The target was the IIB subunit of a bacterial PTS sugar transporter, a component that passes a phosphate group to incoming sugar. Its site was a methionine-rich helical stretch and the loops beside it, and the binder was a helical minibinder of 71 residues. All structures and outcomes described here were predicted by a model, and none was measured in an experiment.

Target sequence: MVKVLAICGNGMGTSMMIKMKVKKFLSGKGIDASVNSGSLGDSTSMIPLNDIIMCSKHIAANLKVPAGKHLIALTNLLDEKEFGPKLLEIVNS

Starting binder sequence: DLEEFAEIVKEFAKFVKEASKDDVKELRQVLEEFKEDLERLIANDDDVDEDIIKEIQKLLEKAEKLLDAMS

A model of the two together, with the target as the first chain:
């Protein structure tokens, strides 16, 4: 099971939508995944529990991600054309 | 800010348009959260652009009608 964390600075609606889109994408590729979301303030406690960290580029610049985890810095967390190839690259590696 | 939120809601409406019937229940929850998010943005900002608010409300209404048709 791949554990994905989306760090979002927006409201609860955006967080839920990101989770739906990412989960649907990975499920459509036959990838068993858990998708979670949290604020930047939650990141210290949540990052250790996940394998892949997705966030905006400006959040990524201020984020400490341990070695062995994968960071995906995105322009638009809702854009499957952006996050899809990046997720697959990590999963297929 | 309201302009960024409007773009997010626009993406939501597009996602609803292409969604399957199986997603309707969860998408309604997202819709309700977006309505609450909008209320918070309006309440916390003394200088709101009413045209952008109307655009967001129209997008949310469109998304809601699409979900109703899929139910």
């Amino acid at each position: 099971m791949v554990k994905v964390l989306a760090i979002c600075g927006n409201g609860m609606g955006t967080s839920m939508m990101i989770k739906m889109k990412v989960k649907k994408f990975l499920s459509g590729k036959g990838i068993d995944a858990s998708v979670n979301s949290g604020s930047l303030g939650d990141s210290t406690s949540m990052i250790p529990l996940n394998d892949i960290i997705m966030c905006s580029k400006h959040i990524a610049a201020n984020l400490k991600v341990p070695a062995g985890k994968h960071l995906i810095a995105l322009t638009n967390l809702l854009d499957e054309k952006e996050f899809g190839p990046k997720l697959l690259e990590i999963v297929n590696s | 800010d309201l302009e960024e939120f409007a773009e997010i809601v626009k993406e939501f409406a597009k996602f609803v348009k292409e969604a399957s019937k199986d997603d309707v229940k969860e998408l309604r929850q997202v819709l309700e959260e977006f309505k609450e998010d909008l209320e918070r943005l309006i309440a916390n900002d003394d200088d709101v652009d009413e045209d952008i608010i109307k655009e967001i409300q129209k997008l949310l209404e469109k998304a809601e009608k699409l979900l109703d048709a899929m139910s």

At the start, the binder's first helix laid I8 against target T14, F12 against M17, and F15 across M17, M20 and K21. From its second helix, D23, E26 and L27 surrounded target M20, with D23 also forming a salt bridge to K24. Binder V30, E33, F34 and D37 covered the target from G11 to M17.

The first step combined F12→I and F34→H, and was predicted to impair binding severely. Both phenylalanines had touched target M17, and F34 had also covered G13 and T14. The variant could not be placed reliably on the target. A smaller side chain at 12 and a more polar ring at 34 may have weakened the hydrophobic contact, though their effects could not be separated.

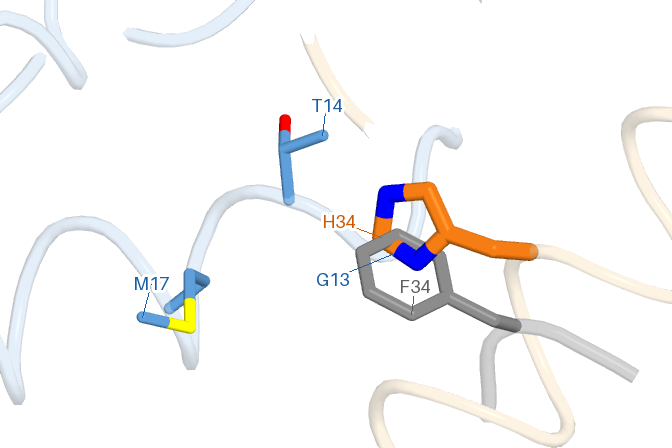
F34→H beside target G13, T14 and M17, with the old side chain in gray, the new one in orange and target residues in blue. Each close-up shows one of several predicted models, with close polar atoms joined by dashes; the text follows the consensus of the predictions, so the two can differ.

With E26→Y and L27→G, predicted affinity decreased. The tyrosine kept contact with target M20, reached M16 and hydrogen-bonded to its backbone, but the glycine gave up the leucine's hold on M20. Binder D23 also lost touch with M20, and F15 with K21. Glycine leaves a gap and tends to destabilize helices, which may have outweighed the tyrosine's gains.

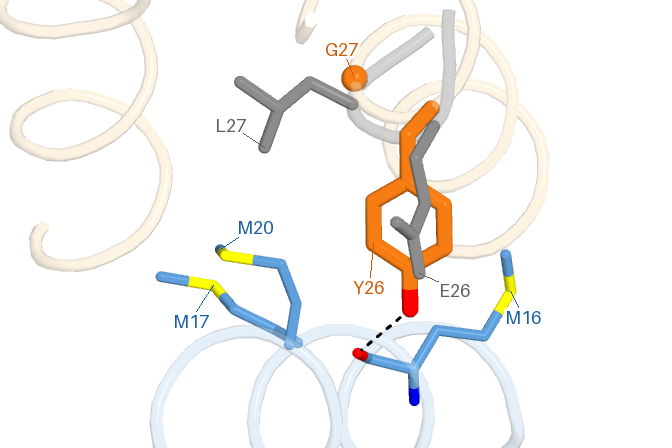
E26→Y and L27→G near target M16, M17 and M20.

Next came L27→F, E33→M and F34→S, which together left predicted binding about the same. Binder F27 still met target M20, and M33 added G13 to its contacts with M12 and M16, while the small S34 only grazed the patch that phenylalanine had covered. The binder's N-terminal end gained contacts with target N10, but the salt bridge to K24 disappeared. Gains and losses apparently balanced, and the starting design was kept.

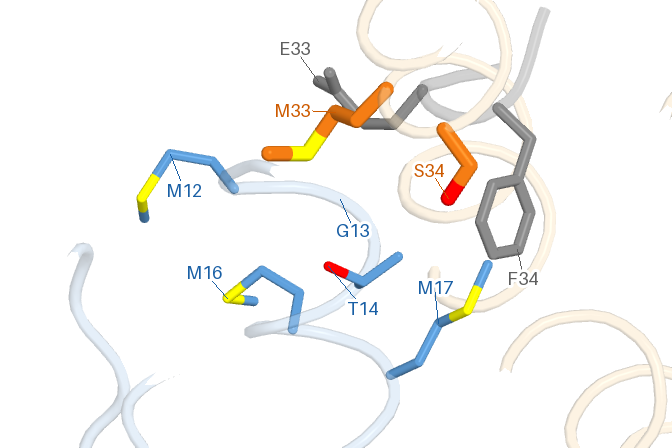
E33→M and F34→S near target M12, G13, T14, M16 and M17.

The variant carrying F15→L and D37→E was a poorer predicted binder, with no dependable bound structure. F15 had spanned target M17, M20 and K21, and D37 had hydrogen-bonded to the backbone of G13. Leucine offers less surface than phenylalanine, and glutamate holds its carboxylate farther out, so either mutation could have spoiled a close fit.

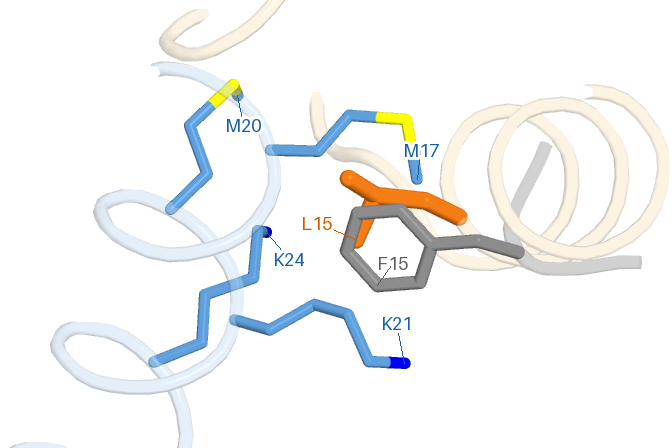
F15→L beside target M17, M20, K21 and K24.

E11→D with F12→Y made little difference to predicted affinity. Binder E11 had only brushed target M17 and L78, whereas D11 formed a salt bridge with K21, and Y12 preserved the ring contact with M17. Elsewhere, binder F15 reached K24, but V30 lost G13 and F34 lost M17. The new salt bridge thus came with no net benefit, and neither mutation was retained.

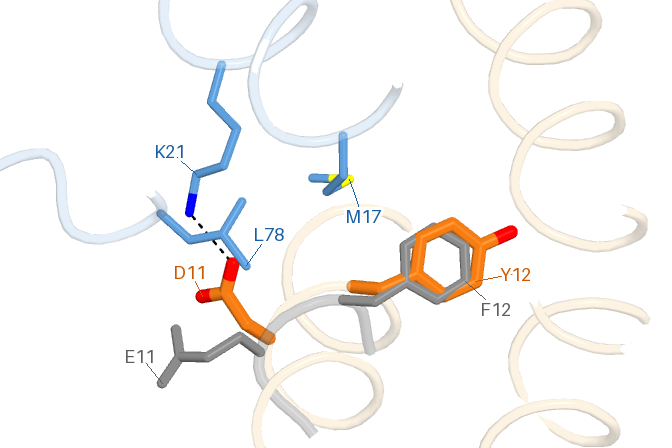
E11→D and F12→Y near target M17, K21 and L78.

Predicted binding was also essentially unchanged by L27→M and E33→V. Methionine took over the leucine's contact with target M20, as might be expected of a similarly hydrophobic side chain. Valine touched M12 and M16 as the glutamate had, and picked up G13 while binder V30 lost it. The charge at 33 therefore seemed dispensable.

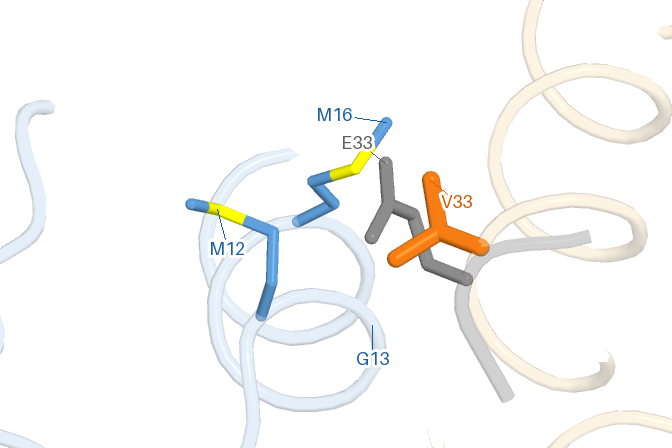
E33→V beside target M12, G13 and M16.

L27→R, tried alone, was predicted to impair binding, and the model found no convincing placement for it. Leucine, phenylalanine and methionine had all rested against target M20 from this position. Arginine would bring a positive charge to that nonpolar contact, close to the target's own positive K24, which probably made it a poor match.

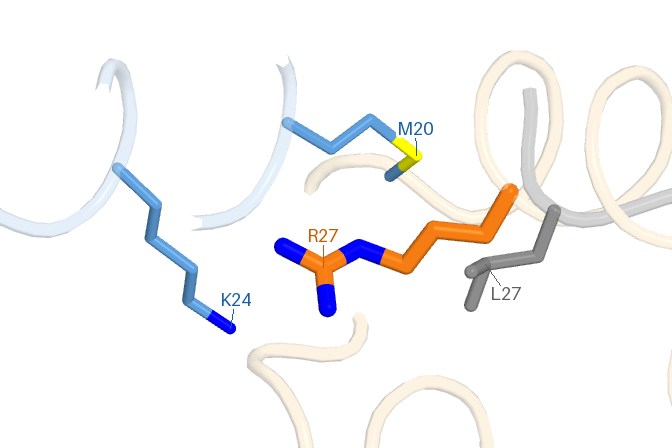
L27→R laid onto the earlier design's pose, with target M20 and K24.

The step combining F15→H, Q29→N and E33→D gave a far poorer predicted binder, whose position on the target was uncertain. Binder Q29 had scarcely met target M16, while E33 had lain against M12 and M16. Making the broad F15 contact more polar was a plausible cause, but the short, charged aspartate beside the methionines could also have contributed.

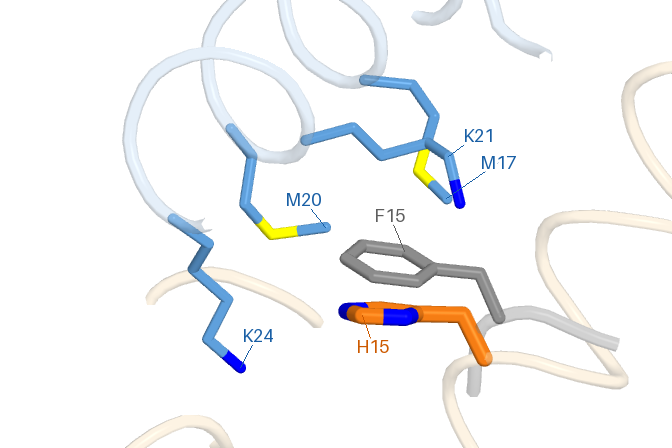
F15→H beside target M17, M20, K21 and K24.

Predicted affinity decreased sharply with E11→R and F34→Y, and again no reliable complex emerged. Binder F34 had sat close against target G13, T14 and M17, where there may have been no room or partner for an added hydroxyl. Arginine at 11 also reversed a charge within reach of target K21, so the loss could not be assigned to tyrosine alone.

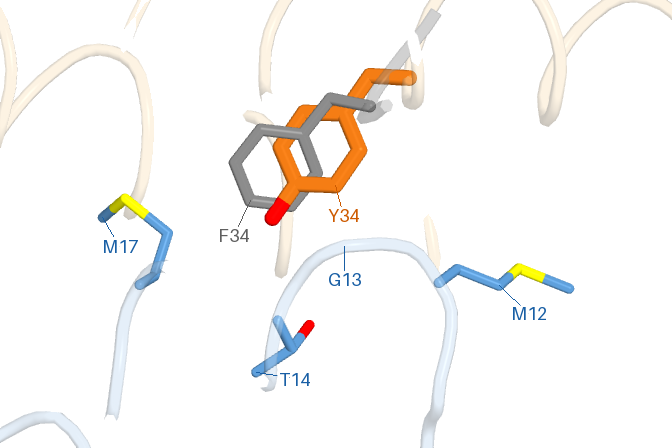
F34→Y among target M12, G13, T14 and M17.

A19→I, in a binder loop, had no clear effect on predicted binding. Alanine had made no lasting contact, whereas isoleucine reached target K24, and binder V30 slipped off G13. Touching a flexible lysine at the rim was perhaps worth little. The starting sequence remained the best design so far.

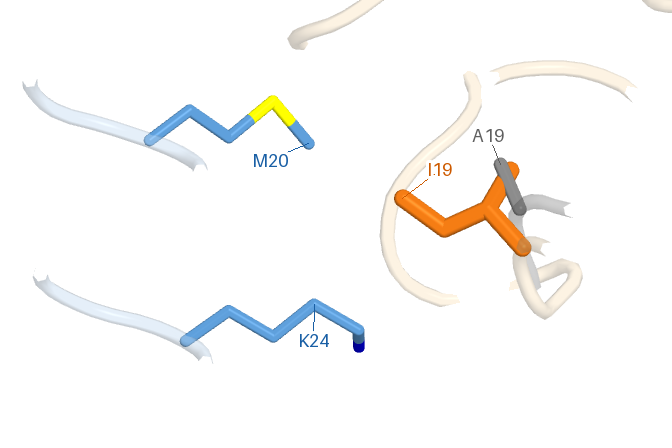
A19→I near target M20 and K24.

I8→D together with D23→E was predicted to improve binding. Isoleucine had simply leaned on target T14, but aspartate hydrogen-bonded to both T14 and N10 and also touched L78. E23 kept the contact with M20 and the salt bridge to K24. Binder D37 gained a hydrogen bond to the backbone of M12, although F15 and F34 lost contact with M17. The added hydrogen bonds suggested that a polar residue suited this end of the site, though neither mutation was tested alone. Both were carried forward.

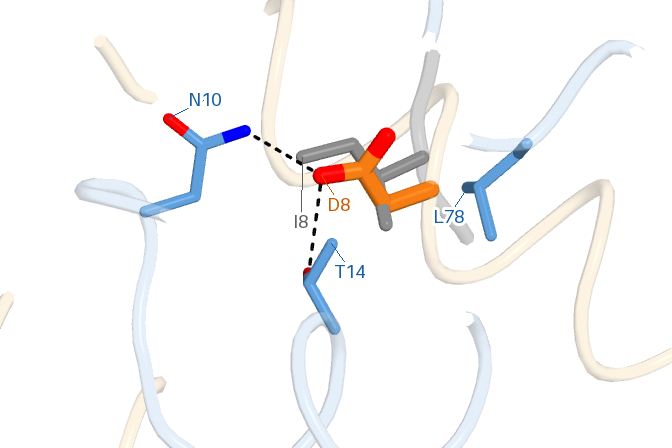
I8→D beside target N10, T14 and L78.

On that new background, Q29→M left predicted affinity roughly level. Methionine settled against target M16, which glutamine had only skimmed. The contact may have been too exposed to add much, and Q29 stayed.

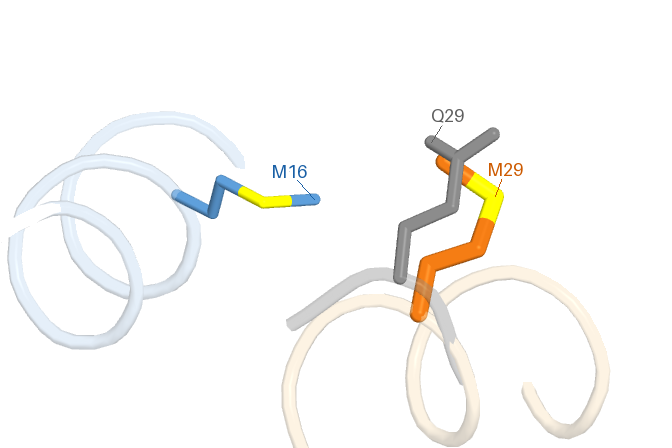
Q29→M beside target M16.

A variant with E23→M, V30→E and E33→D was predicted to bind far more weakly and had no trustworthy docked arrangement. Methionine at 23 could not form the salt bridge to target K24. Glutamate at 30 put a charge where valine had met G13 and M16, and aspartate at 33 kept another near the methionines. Burying a carboxylate is costly, making V30→E a likely but unproven contributor.

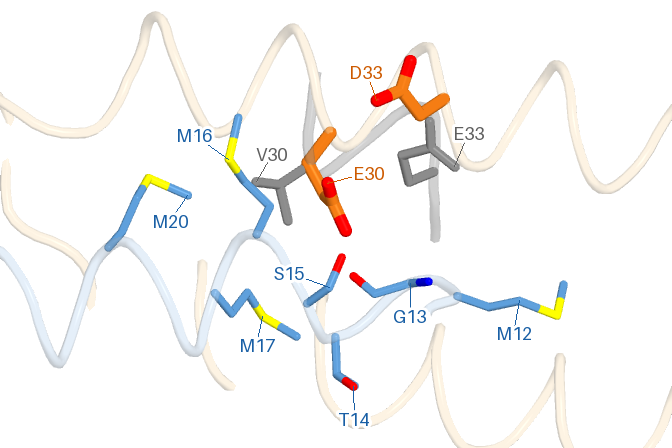
V30→E and E33→D along the target stretch from M12 to M17, with M20.

The single mutation V30→I increased predicted affinity. Isoleucine retained the valine's contacts with target G13 and M16 and extended to M17 and M20. Binder F15 and F34 both regained M17, and E23 lay closer against K24. One extra carbon appeared to fill space among the methionines, whose flexible side chains can mold around a nonpolar partner. This became the best design so far.

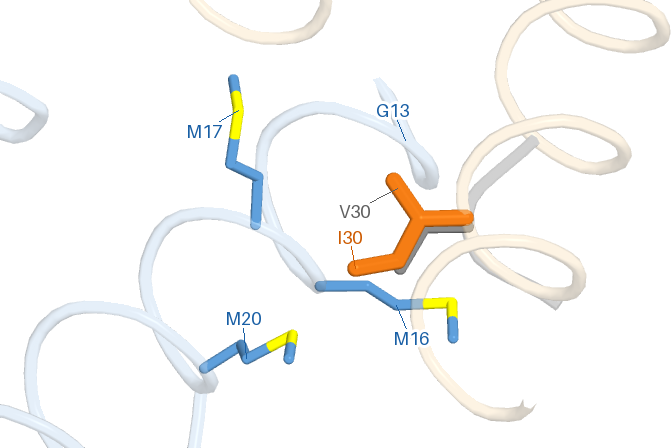
V30→I among target G13, M16, M17 and M20.

Adding E4→R, E7→Y and E33→G produced a better predicted binder. Binder E4 had hardly reached target N10 and E7 had lacked a steady partner, but R4 and Y7 each hydrogen-bonded to N76 in a target loop. Glycine at 33 largely withdrew from M12 and M16, while binder D37 came to rest against M12. The gain may have come from the new loop bonds, from removing a charge beside the methionines, or both. All three mutations were kept.

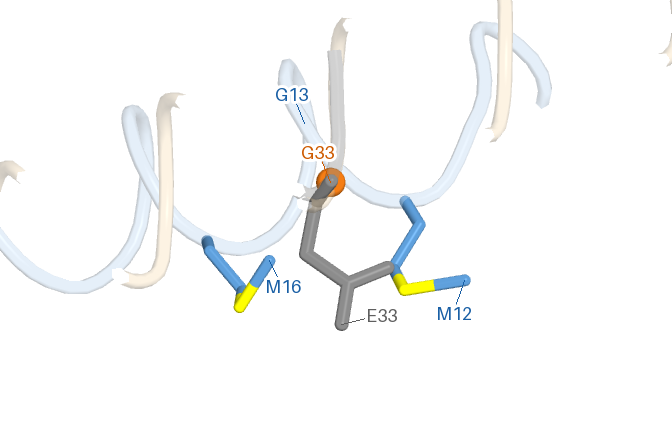
E33→G near target M12, G13 and M16.

D8→I, K25→P and F34→L were then predicted to impair binding. Isoleucine still touched target T14 and L78 but could not hydrogen-bond to T14. Leucine at 34 kept G13 and lost T14 and M17, while binder E11, F15 and I30 each shed a contact. Position 25 did not engage the target before or after, but proline could have distorted the second helix. Any of the three might have mattered.

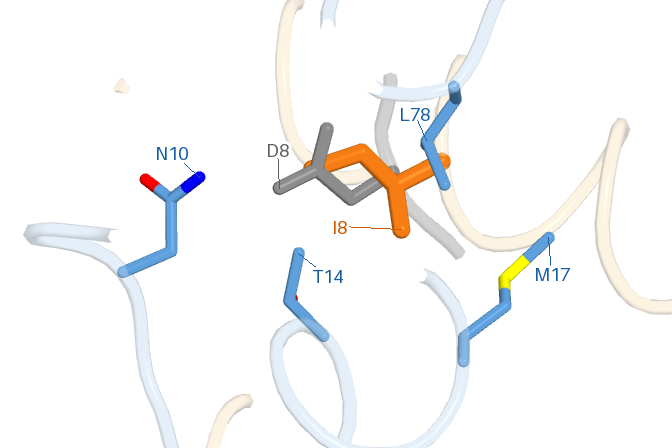
D8→I near target N10, T14, M17 and L78.

With F34→V alone, predicted affinity decreased steeply, and the binder could no longer be positioned with confidence. The short, branched valine presumably could not replace the ring lying over target G13, T14 and M17. Serine had been tolerated here earlier, but in a different background and alongside two larger hydrophobic residues that may have compensated.

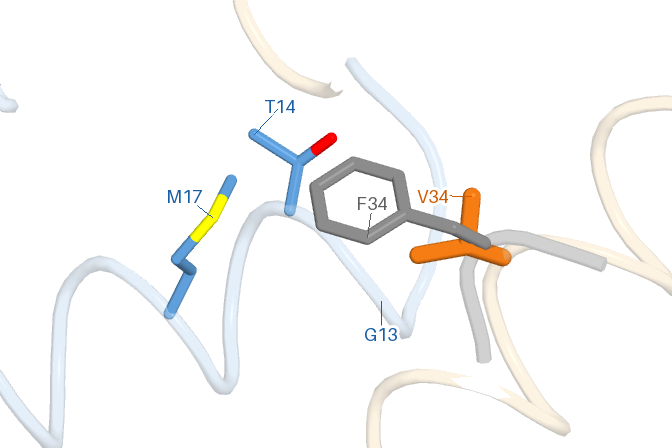
F34→V beside target G13, T14 and M17.

The best design overall was therefore the one carrying E4→R, E7→Y, I8→D, D23→E, V30→I and E33→G. It was predicted to bind far more tightly than the starting design, and its interface was modelled with confidence.

Final binder sequence: DLERFAYDVKEFAKFVKEASKDEVKELRQILEGFKEDLERLIANDDDVDEDIIKEIQKLLEKAEKLLDAMS

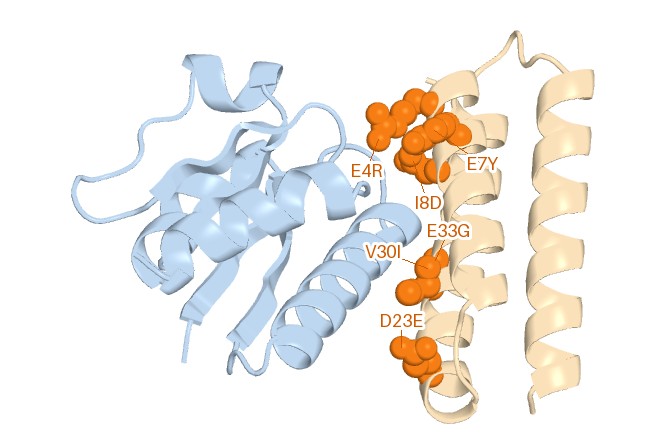
The final complex, with the target in pale blue, the binder in pale orange and side chains that differ from the start as orange spheres.

For this target, the predictions favored a hydrophobic center with polar contacts around it. Binder F12, F15, L27, I30 and F34 covered the surface formed by target G13, T14, M16, M17 and M20. The clearest evidence came from single mutations: isoleucine over valine at 30, phenylalanine over valine at 34, and leucine over arginine at 27. In combinations, position 27 also accepted methionine or phenylalanine, and position 12 accepted tyrosine.

At the edges, the favored design used R4 and Y7 to hydrogen-bond with target N76, D8 to bond with T14, an acid at 23 to pair with K24, and D37 to bond with the backbone of M12 and G13. Position 33 needed no side chain in that setting, and extra hydrophobic contact from 19 or 29 brought no predicted gain. The predictions argued against charge at 27 and, less directly because other mutations came along, against charge at 30, smaller or more polar residues at 15, histidine or tyrosine at 34, glycine at 27 and proline within the second helix.